Client: How does a small binder grip a surface where exposed hydrophobic side chains sit among lysines and arginines? The target is a DnaJ domain from Arabidopsis thaliana x Arabidopsis arenosa.

Target sequence: MEDNNPPKDYYKILEVDYDATEEMIKVSYRKLALKWHPDKHNGDTVATSKFQEINEAYNDLRLVTKTSVT

Starting minibinder: SAEASARAALAALRRASPELADKYERVYVMMQRSGSDEENYRIIEREVAQDPDVPDSTYLMILTVAYRLLPLVRELRAARAQ

The predicted pose of the binder on its target:
């Protein structure tokens, strides 16, 4: 079952604890975006895939937290 | 040109938030003075990435400037100095 991973864990992707604040999530996103930026890595496909994964996790986590809070 | 695009982006930022534009002009000067891309990345992480008042779109623009524009400017300055 090693090849069959659970659904994406946005907190793990962003390297934050499950109790991280929105501010902590934002700071970690920015560190990762800087680290894996495609232009820093000359368009390397691994770095580009990491960057896309980080952007997806950040955007999706923000949407979930916004829709859950009124 | 890349330089012209960067100046236009900064001018638009200055119209929207003069205080934020002043900060990013200072960061840009720090990056121009540094001798390496590695130092530029540390400057961005230290001065911009951890600032909660910076919008994400502005942060991503600064990364593009740092990774595309500044290496070209540095190469041109090195060529002129020779």
């Amino acid at each position: 079952m090693e090849d069959n991973n659970p659904p994406k864990d946005y907190y793990k992707i962003l390297e934050v604890d499950y109790d991280a604040t929105e501010e902590m999530i934002k700071v970690s996103y920015r560190k990762l975006a800087l680290k894996w930026h495609p232009d820093k890595h000359n368009g390397d496909t691994v770095a580009t895939s990491k960057f896309q994964e980080i952007n997806e996790a950040y955007n999706d986590l923000r949407l979930v937290t916004k829709t859950s809070v009124t | 040109s890349a330089e012209a695009s960067a100046r236009a982006a900064l001018a638009a930022l200055r119209r929207a938030s003069p205080e934020l534009a002043d900060k990013y002009e200072r960061v840009y000067v720090m990056m121009q003075r540094s001798g390496s891309d590695e130092e530029n990345y540390r400057i961005i992480e230290r001065e911009v990435a951890q600032d909660p008042d910076v919008p994400d779109s502005t942060y991503l623009m600064i990364l593009t400037v740092a990774y595309r524009l500044l290496p070209l400017v540095r190469e041109l300055r090195a060529a002129r100095a020779q």

Consultant: It has to cover the greasy parts while leaving charged groups with partners or water. The structures and binding changes here are computed, with no measurement to confirm them. Each trial makes one swap in the parent, the best binder so far.

Client: If Tyr67 to Phe is made, does binding suffer?

Consultant: No, predicted binding improves, and this becomes the parent. On binder helix 4, Phe still lies against target Leu34, His37, Asp39 and Lys40, but gives up tyrosine's hydrogen bond to the Leu34 backbone. The ring apparently matters more than the hydroxyl.

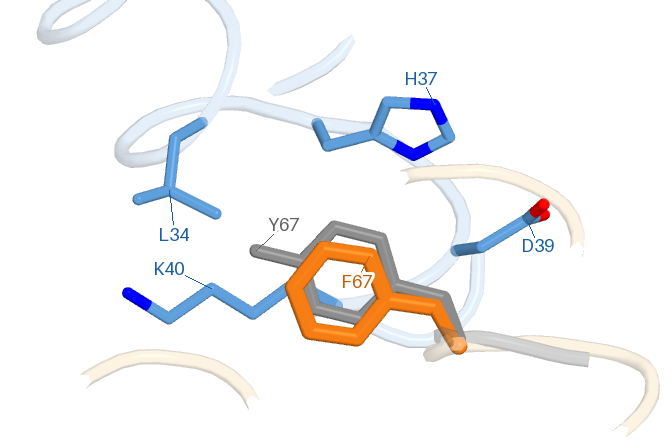
Tyr67 to Phe beside target Leu34, His37, Asp39 and Lys40, with the old side chain gray, the new orange and the target blue. Dashes in these pictures mark polar contacts in a single prediction; the text goes by what most predictions agree on, which may be fewer bonds.

Client: Would Phe67 to His hurt?

Consultant: Yes, it's predicted to, so Phe stays. The smaller, more polar ring loses target Leu34, which probably outweighs a new salt bridge from binder Glu45 to target Lys31.

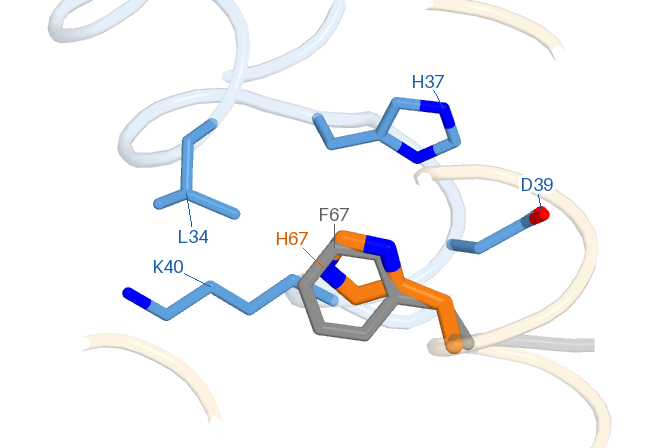
Phe67 to His with target Leu34, His37, Asp39 and Lys40.

Client: Does Arg68 to Leu weaken or strengthen binding?

Consultant: Neither; the prediction is about level, and the parent keeps Arg. This helix 4 position trades a salt bridge with target Asp39 for simple packing against it, so the charge pair seems dispensable.

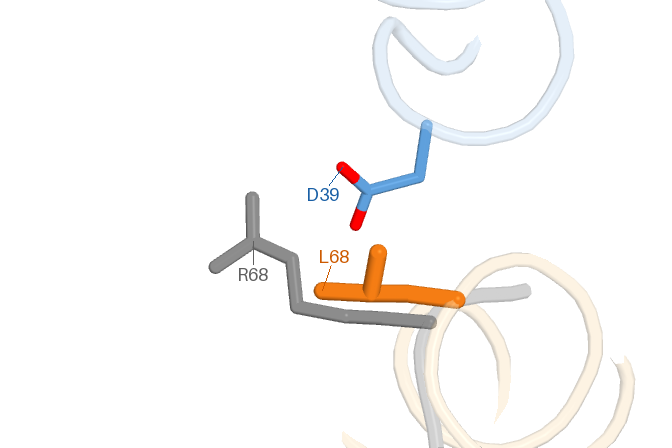
Arg68 to Leu beside target Asp39.

Client: If we swap Tyr41 to Glu, does binding suffer?

Consultant: No, predicted binding improves greatly, giving a new parent. Tyr, on helix 3, rests against target Leu34 and Lys40. Glu keeps the Leu34 contact and forms a salt bridge with Lys40, plausibly a better match for that positive charge. Binder Glu45 also settles against Leu34, while Phe67 loses target His37.

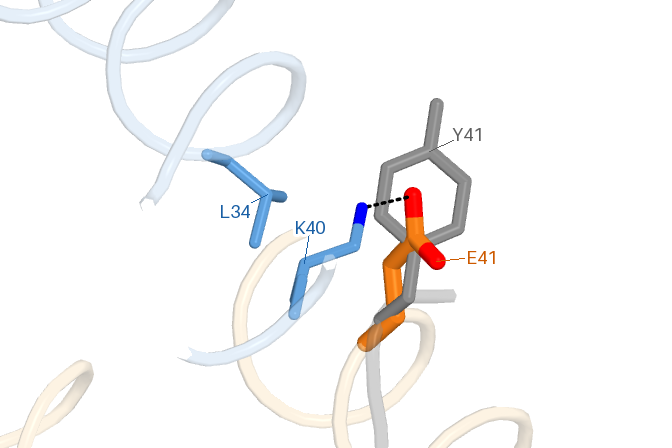
Tyr41 to Glu with target Leu34 and Lys40.

Client: Would Tyr59 to Gln hurt?

Consultant: Yes, badly in the prediction, so Tyr stays. From helix 4, it lies against target Arg30 and hydrogen-bonds to its backbone. With Gln, no reliable bound arrangement emerges, suggesting that Tyr is an anchor.

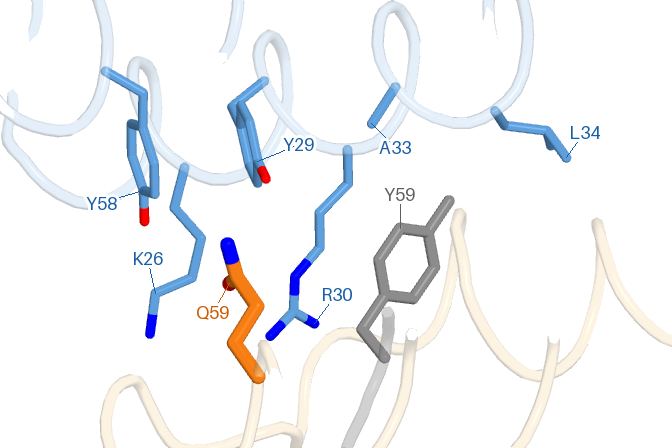
Tyr59 to Gln, overlaid on the parent's pose, near target Tyr29, Arg30, Ala33 and Leu34.

Client: Does Ile44 to Phe weaken or strengthen binding?

Consultant: It sharply weakens predicted binding, and Ile stays. Either side chain touches target Leu34 from helix 3. With Phe, binder Glu41 loses Leu34, while Phe67 regains target His37. Crowding by the larger ring is possible, though the contacts don't establish it.

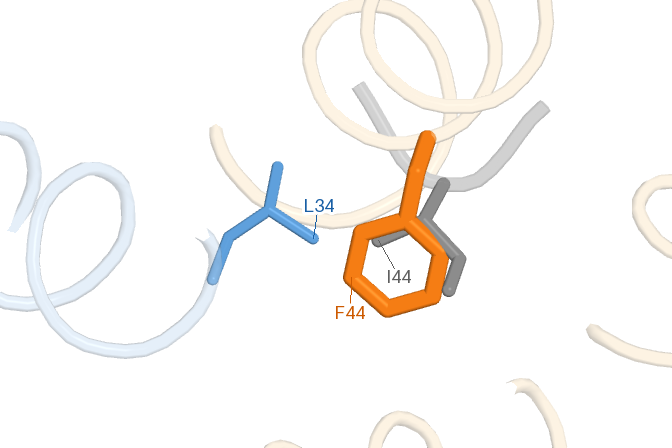
Ile44 to Phe beside target Leu34.

Client: If Pro71 to Arg is made, does binding suffer?

Consultant: No, it's predicted to improve, and this becomes the parent. Neither residue holds a steady target contact, so the effect looks indirect; perhaps removing proline lets helix 4 settle differently. Binder Val48 now meets target Leu34, and binder Asp53 forms salt bridges with target Lys26 and Arg30. Meanwhile, binder Glu41 loses Leu34 and Lys40, and binder Asp51 loses its backbone hydrogen bond to Arg30.

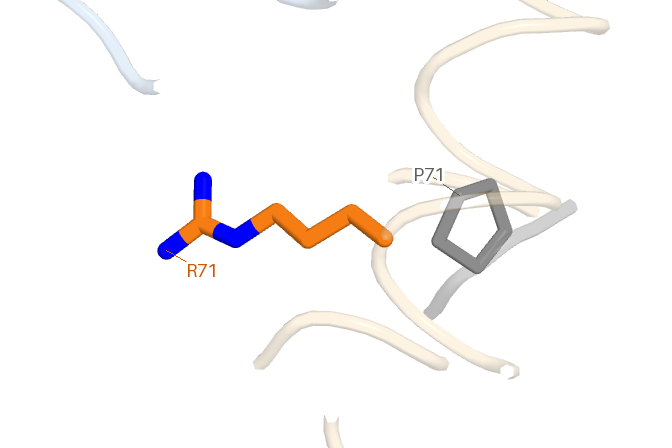
Pro71 to Arg, with no target residue near enough to draw.

Client: Would Thr64 to Tyr hurt?

Consultant: Yes, it's expected to, so Thr stays. On helix 4, Thr hydrogen-bonds to target His37, whereas Tyr only grazes His37 and Asp39. The short side chain probably places its hydroxyl better.

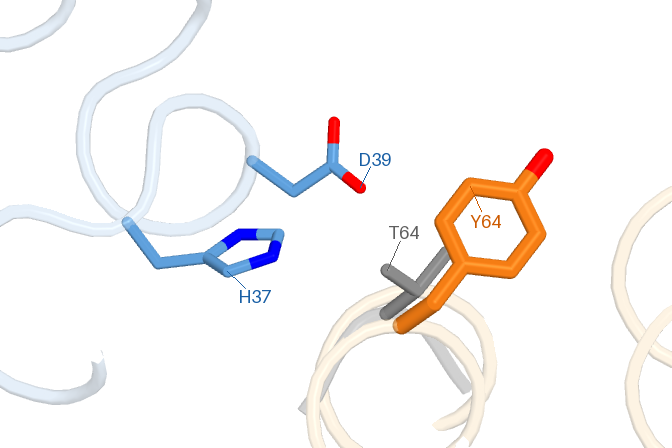
Thr64 to Tyr with target His37 and Asp39.

Client: Does Phe67 to Pro weaken or strengthen binding?

Consultant: It weakens predicted binding severely, and Phe stays. No dependable binding geometry appears. Proline removes the ring covering target Leu34, His37, Asp39 and Lys40, and may also distort helix 4.

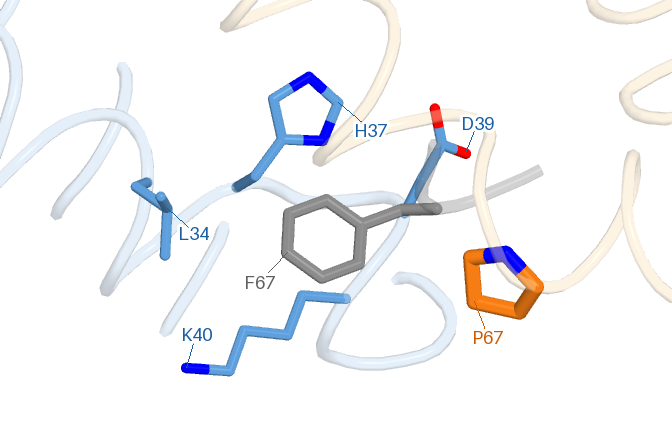
Phe67 to Pro, overlaid on the parent's pose, with target Leu34, His37, Asp39 and Lys40.

Client: If we swap Leu60 to Gln, does binding suffer?

Consultant: Yes, in the prediction, so Leu stays. This helix 4 position exchanges packing against target Phe51 for a hydrogen bond to target Tyr29. The polar bond seemingly cannot repay the lost hydrophobic contact.

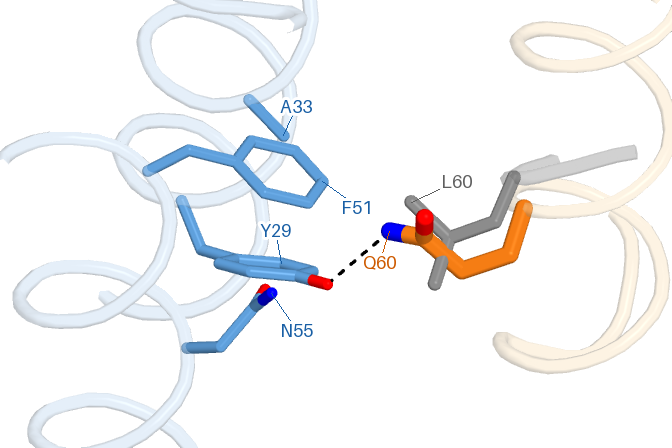
Leu60 to Gln near target Tyr29, Ala33, Phe51 and Asn55.

Client: Would Leu60 to Phe hurt?

Consultant: Yes, it's predicted to hurt a great deal, and Leu stays. Phe still meets target Phe51, but binder Thr64 loses its bond to target His37, and binder Arg68 its packing on target Asp39. Binder Glu45 gains a salt bridge to target Lys40. The extra bulk may nudge helix 4 out of place.

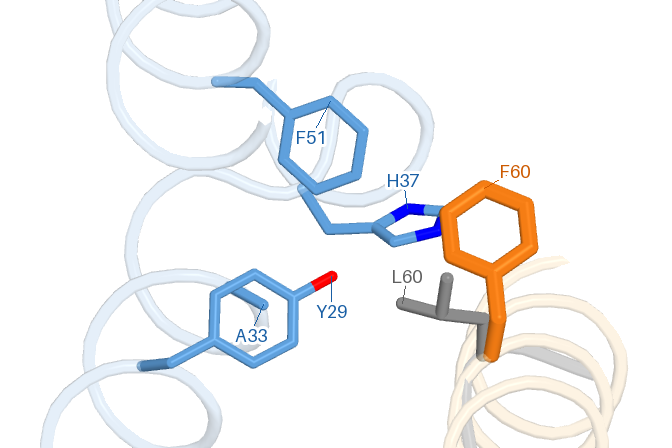
Leu60 to Phe near target Tyr29, Ala33, His37 and Phe51.

Client: Does Val54 to Glu weaken or strengthen binding?

Consultant: It weakens predicted binding, so Val stays. This loop position keeps its backbone hydrogen bond to target Arg30, and binder Pro52 adds one. However, binder Asp53 loses its salt bridges to target Lys26 and Arg30. Another acid may unsettle the loop.

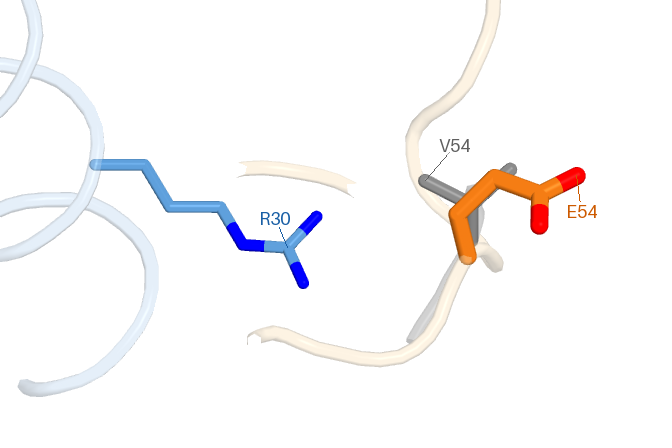
Val54 to Glu beside target Arg30.

Client: If Tyr59 to His is made, does binding suffer?

Consultant: Yes, modelled binding falls, and Tyr stays. His still rests on target Arg30 but loses the bond to its backbone, probably for lack of reach. Again binder Pro52 bonds to Arg30 while the Asp53 salt bridges disappear.

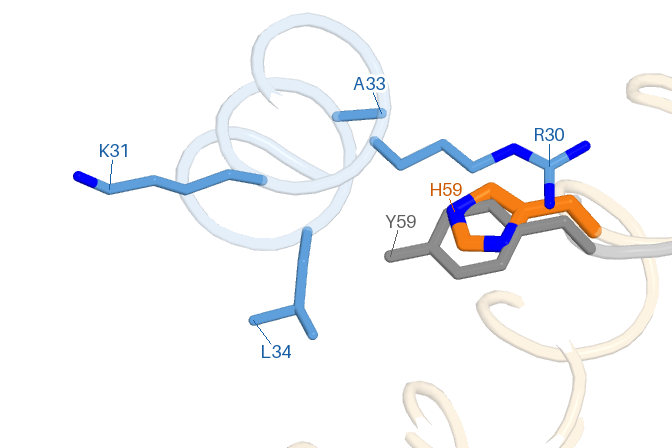
Tyr59 to His with target Arg30, Lys31, Ala33 and Leu34.

Client: Would Phe67 to His hurt in the current parent?

Consultant: Yes, it's predicted to hurt here too, so Phe stays. His keeps target Asp39 and Lys40 but loses Leu34 and His37, and binder Val48 also leaves Leu34. The same Pro52 and Asp53 shift recurs, so that change isn't specific to one swap.

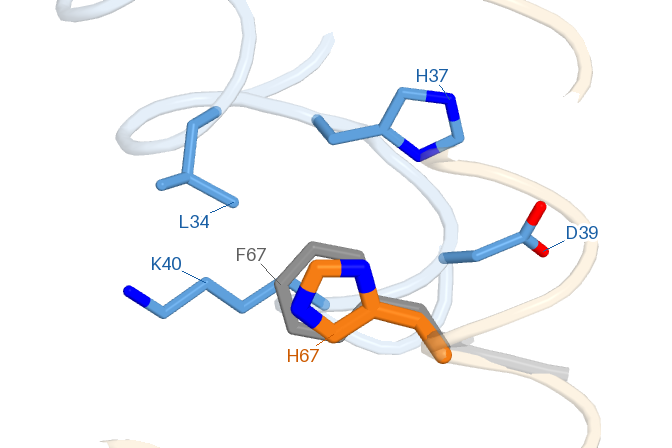
Phe67 to His in the current parent, with target Leu34, His37, Asp39 and Lys40.

Client: Does Asp56 to Phe weaken or strengthen binding?

Consultant: It greatly weakens predicted binding, and Asp stays. Early in helix 4, Asp forms salt bridges with target Arg30 and Arg62 and hydrogen-bonds to target Tyr58. Phe merely packs against target Tyr29, Asn55 and Tyr58. Binder Tyr59 gains Tyr29, but binder Val54 loses its bond to Arg30, and Arg68 its packing on target Asp39. Added packing seems a poor substitute for the charge.

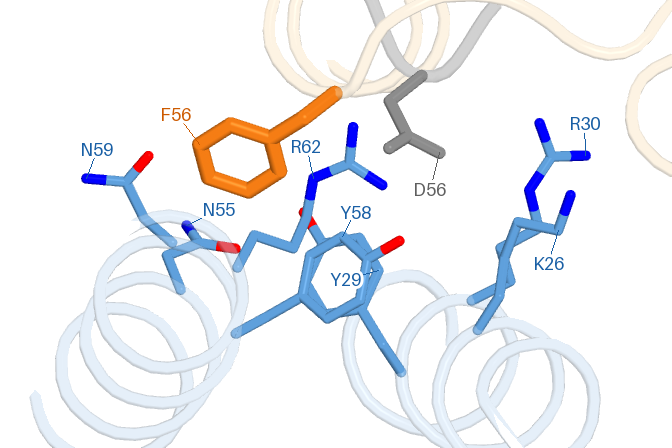
Asp56 to Phe among target Tyr29, Arg30, Asn55, Tyr58 and Arg62.

Client: If we swap Tyr59 to Asp, does binding suffer?

Consultant: Yes, heavily in the prediction, so Tyr stays. No trustworthy placement on the target emerges. Although target Arg30 is positive, a short acid presumably cannot replace tyrosine's ring and backbone hydrogen bond.

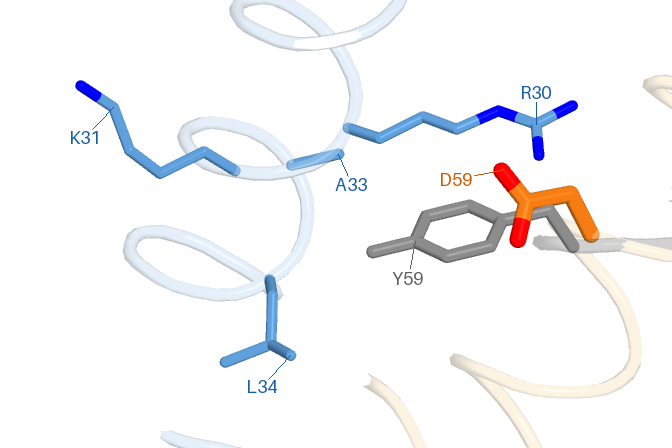
Tyr59 to Asp, overlaid on the parent's pose, with target Arg30, Lys31, Ala33 and Leu34.

Client: Would Phe67 to Thr hurt?

Consultant: Yes, the predicted loss is large, and Phe stays. Thr hydrogen-bonds to target His37 and still touches Asp39 and Lys40, but misses Leu34. As with His, losing that hydrophobic contact is a likely cause.

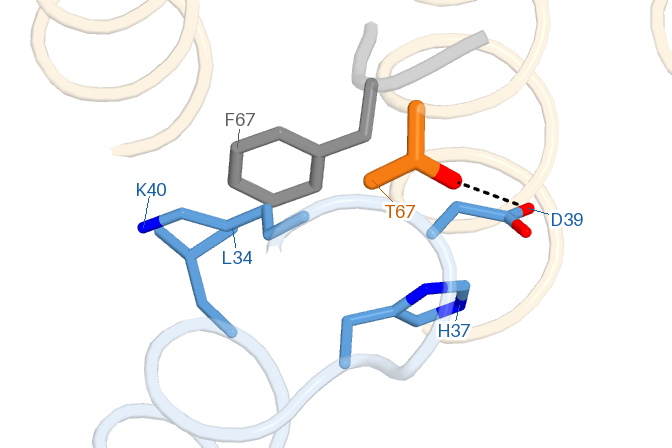
Phe67 to Thr with target Leu34, His37, Asp39 and Lys40.

Client: Which design is best overall?

Consultant: The one carrying Tyr67 to Phe, Tyr41 to Glu and Pro71 to Arg. Its predicted binding is far better than the start's, and its interface is modelled with confidence.

Final sequence: SAEASARAALAALRRASPELADKYERVYVMMQRSGSDEENERIIEREVAQDPDVPDSTYLMILTVAFRLLRLVRELRAARAQ

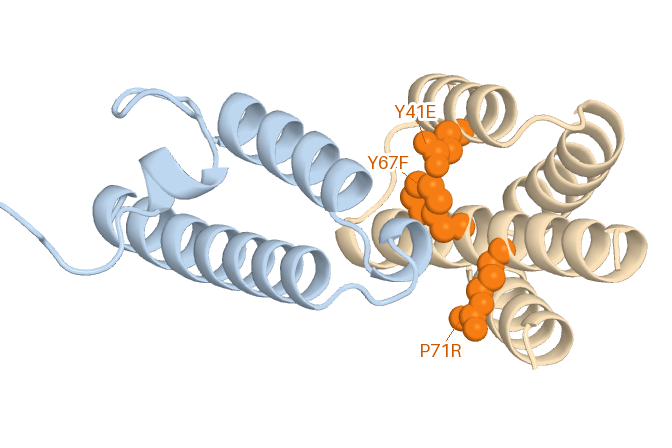
The final complex, with the target pale blue, the binder pale orange and side chains that differ from the start as orange spheres.

Client: What does this target want from a binder?

Consultant: The predictions favor acid at its basic patch and well-fitted hydrophobic groups alongside. Binder Asp56 pairs with target Arg30 and Arg62, supported by Asp53 at Lys26 and Arg30, while binder Tyr59 supplies a ring and a hydrogen bond at Arg30. Binder Phe67, Leu63 and Val48 cover target Leu34. Binder Leu60 suits target Phe51, and the small, polar Thr64 suits target His37.

They also favor Glu over Tyr at binder position 41, although its salt bridge doesn't persist, and Arg over Pro at 71, without direct contact. Position 68 tolerates Leu. They disfavor bulky aromatics at binder positions 44, 56, 60 and 64, Gln at 60, Glu at 54, and smaller replacements for Tyr59 or Phe67, even when a swap brings a new hydrogen bond.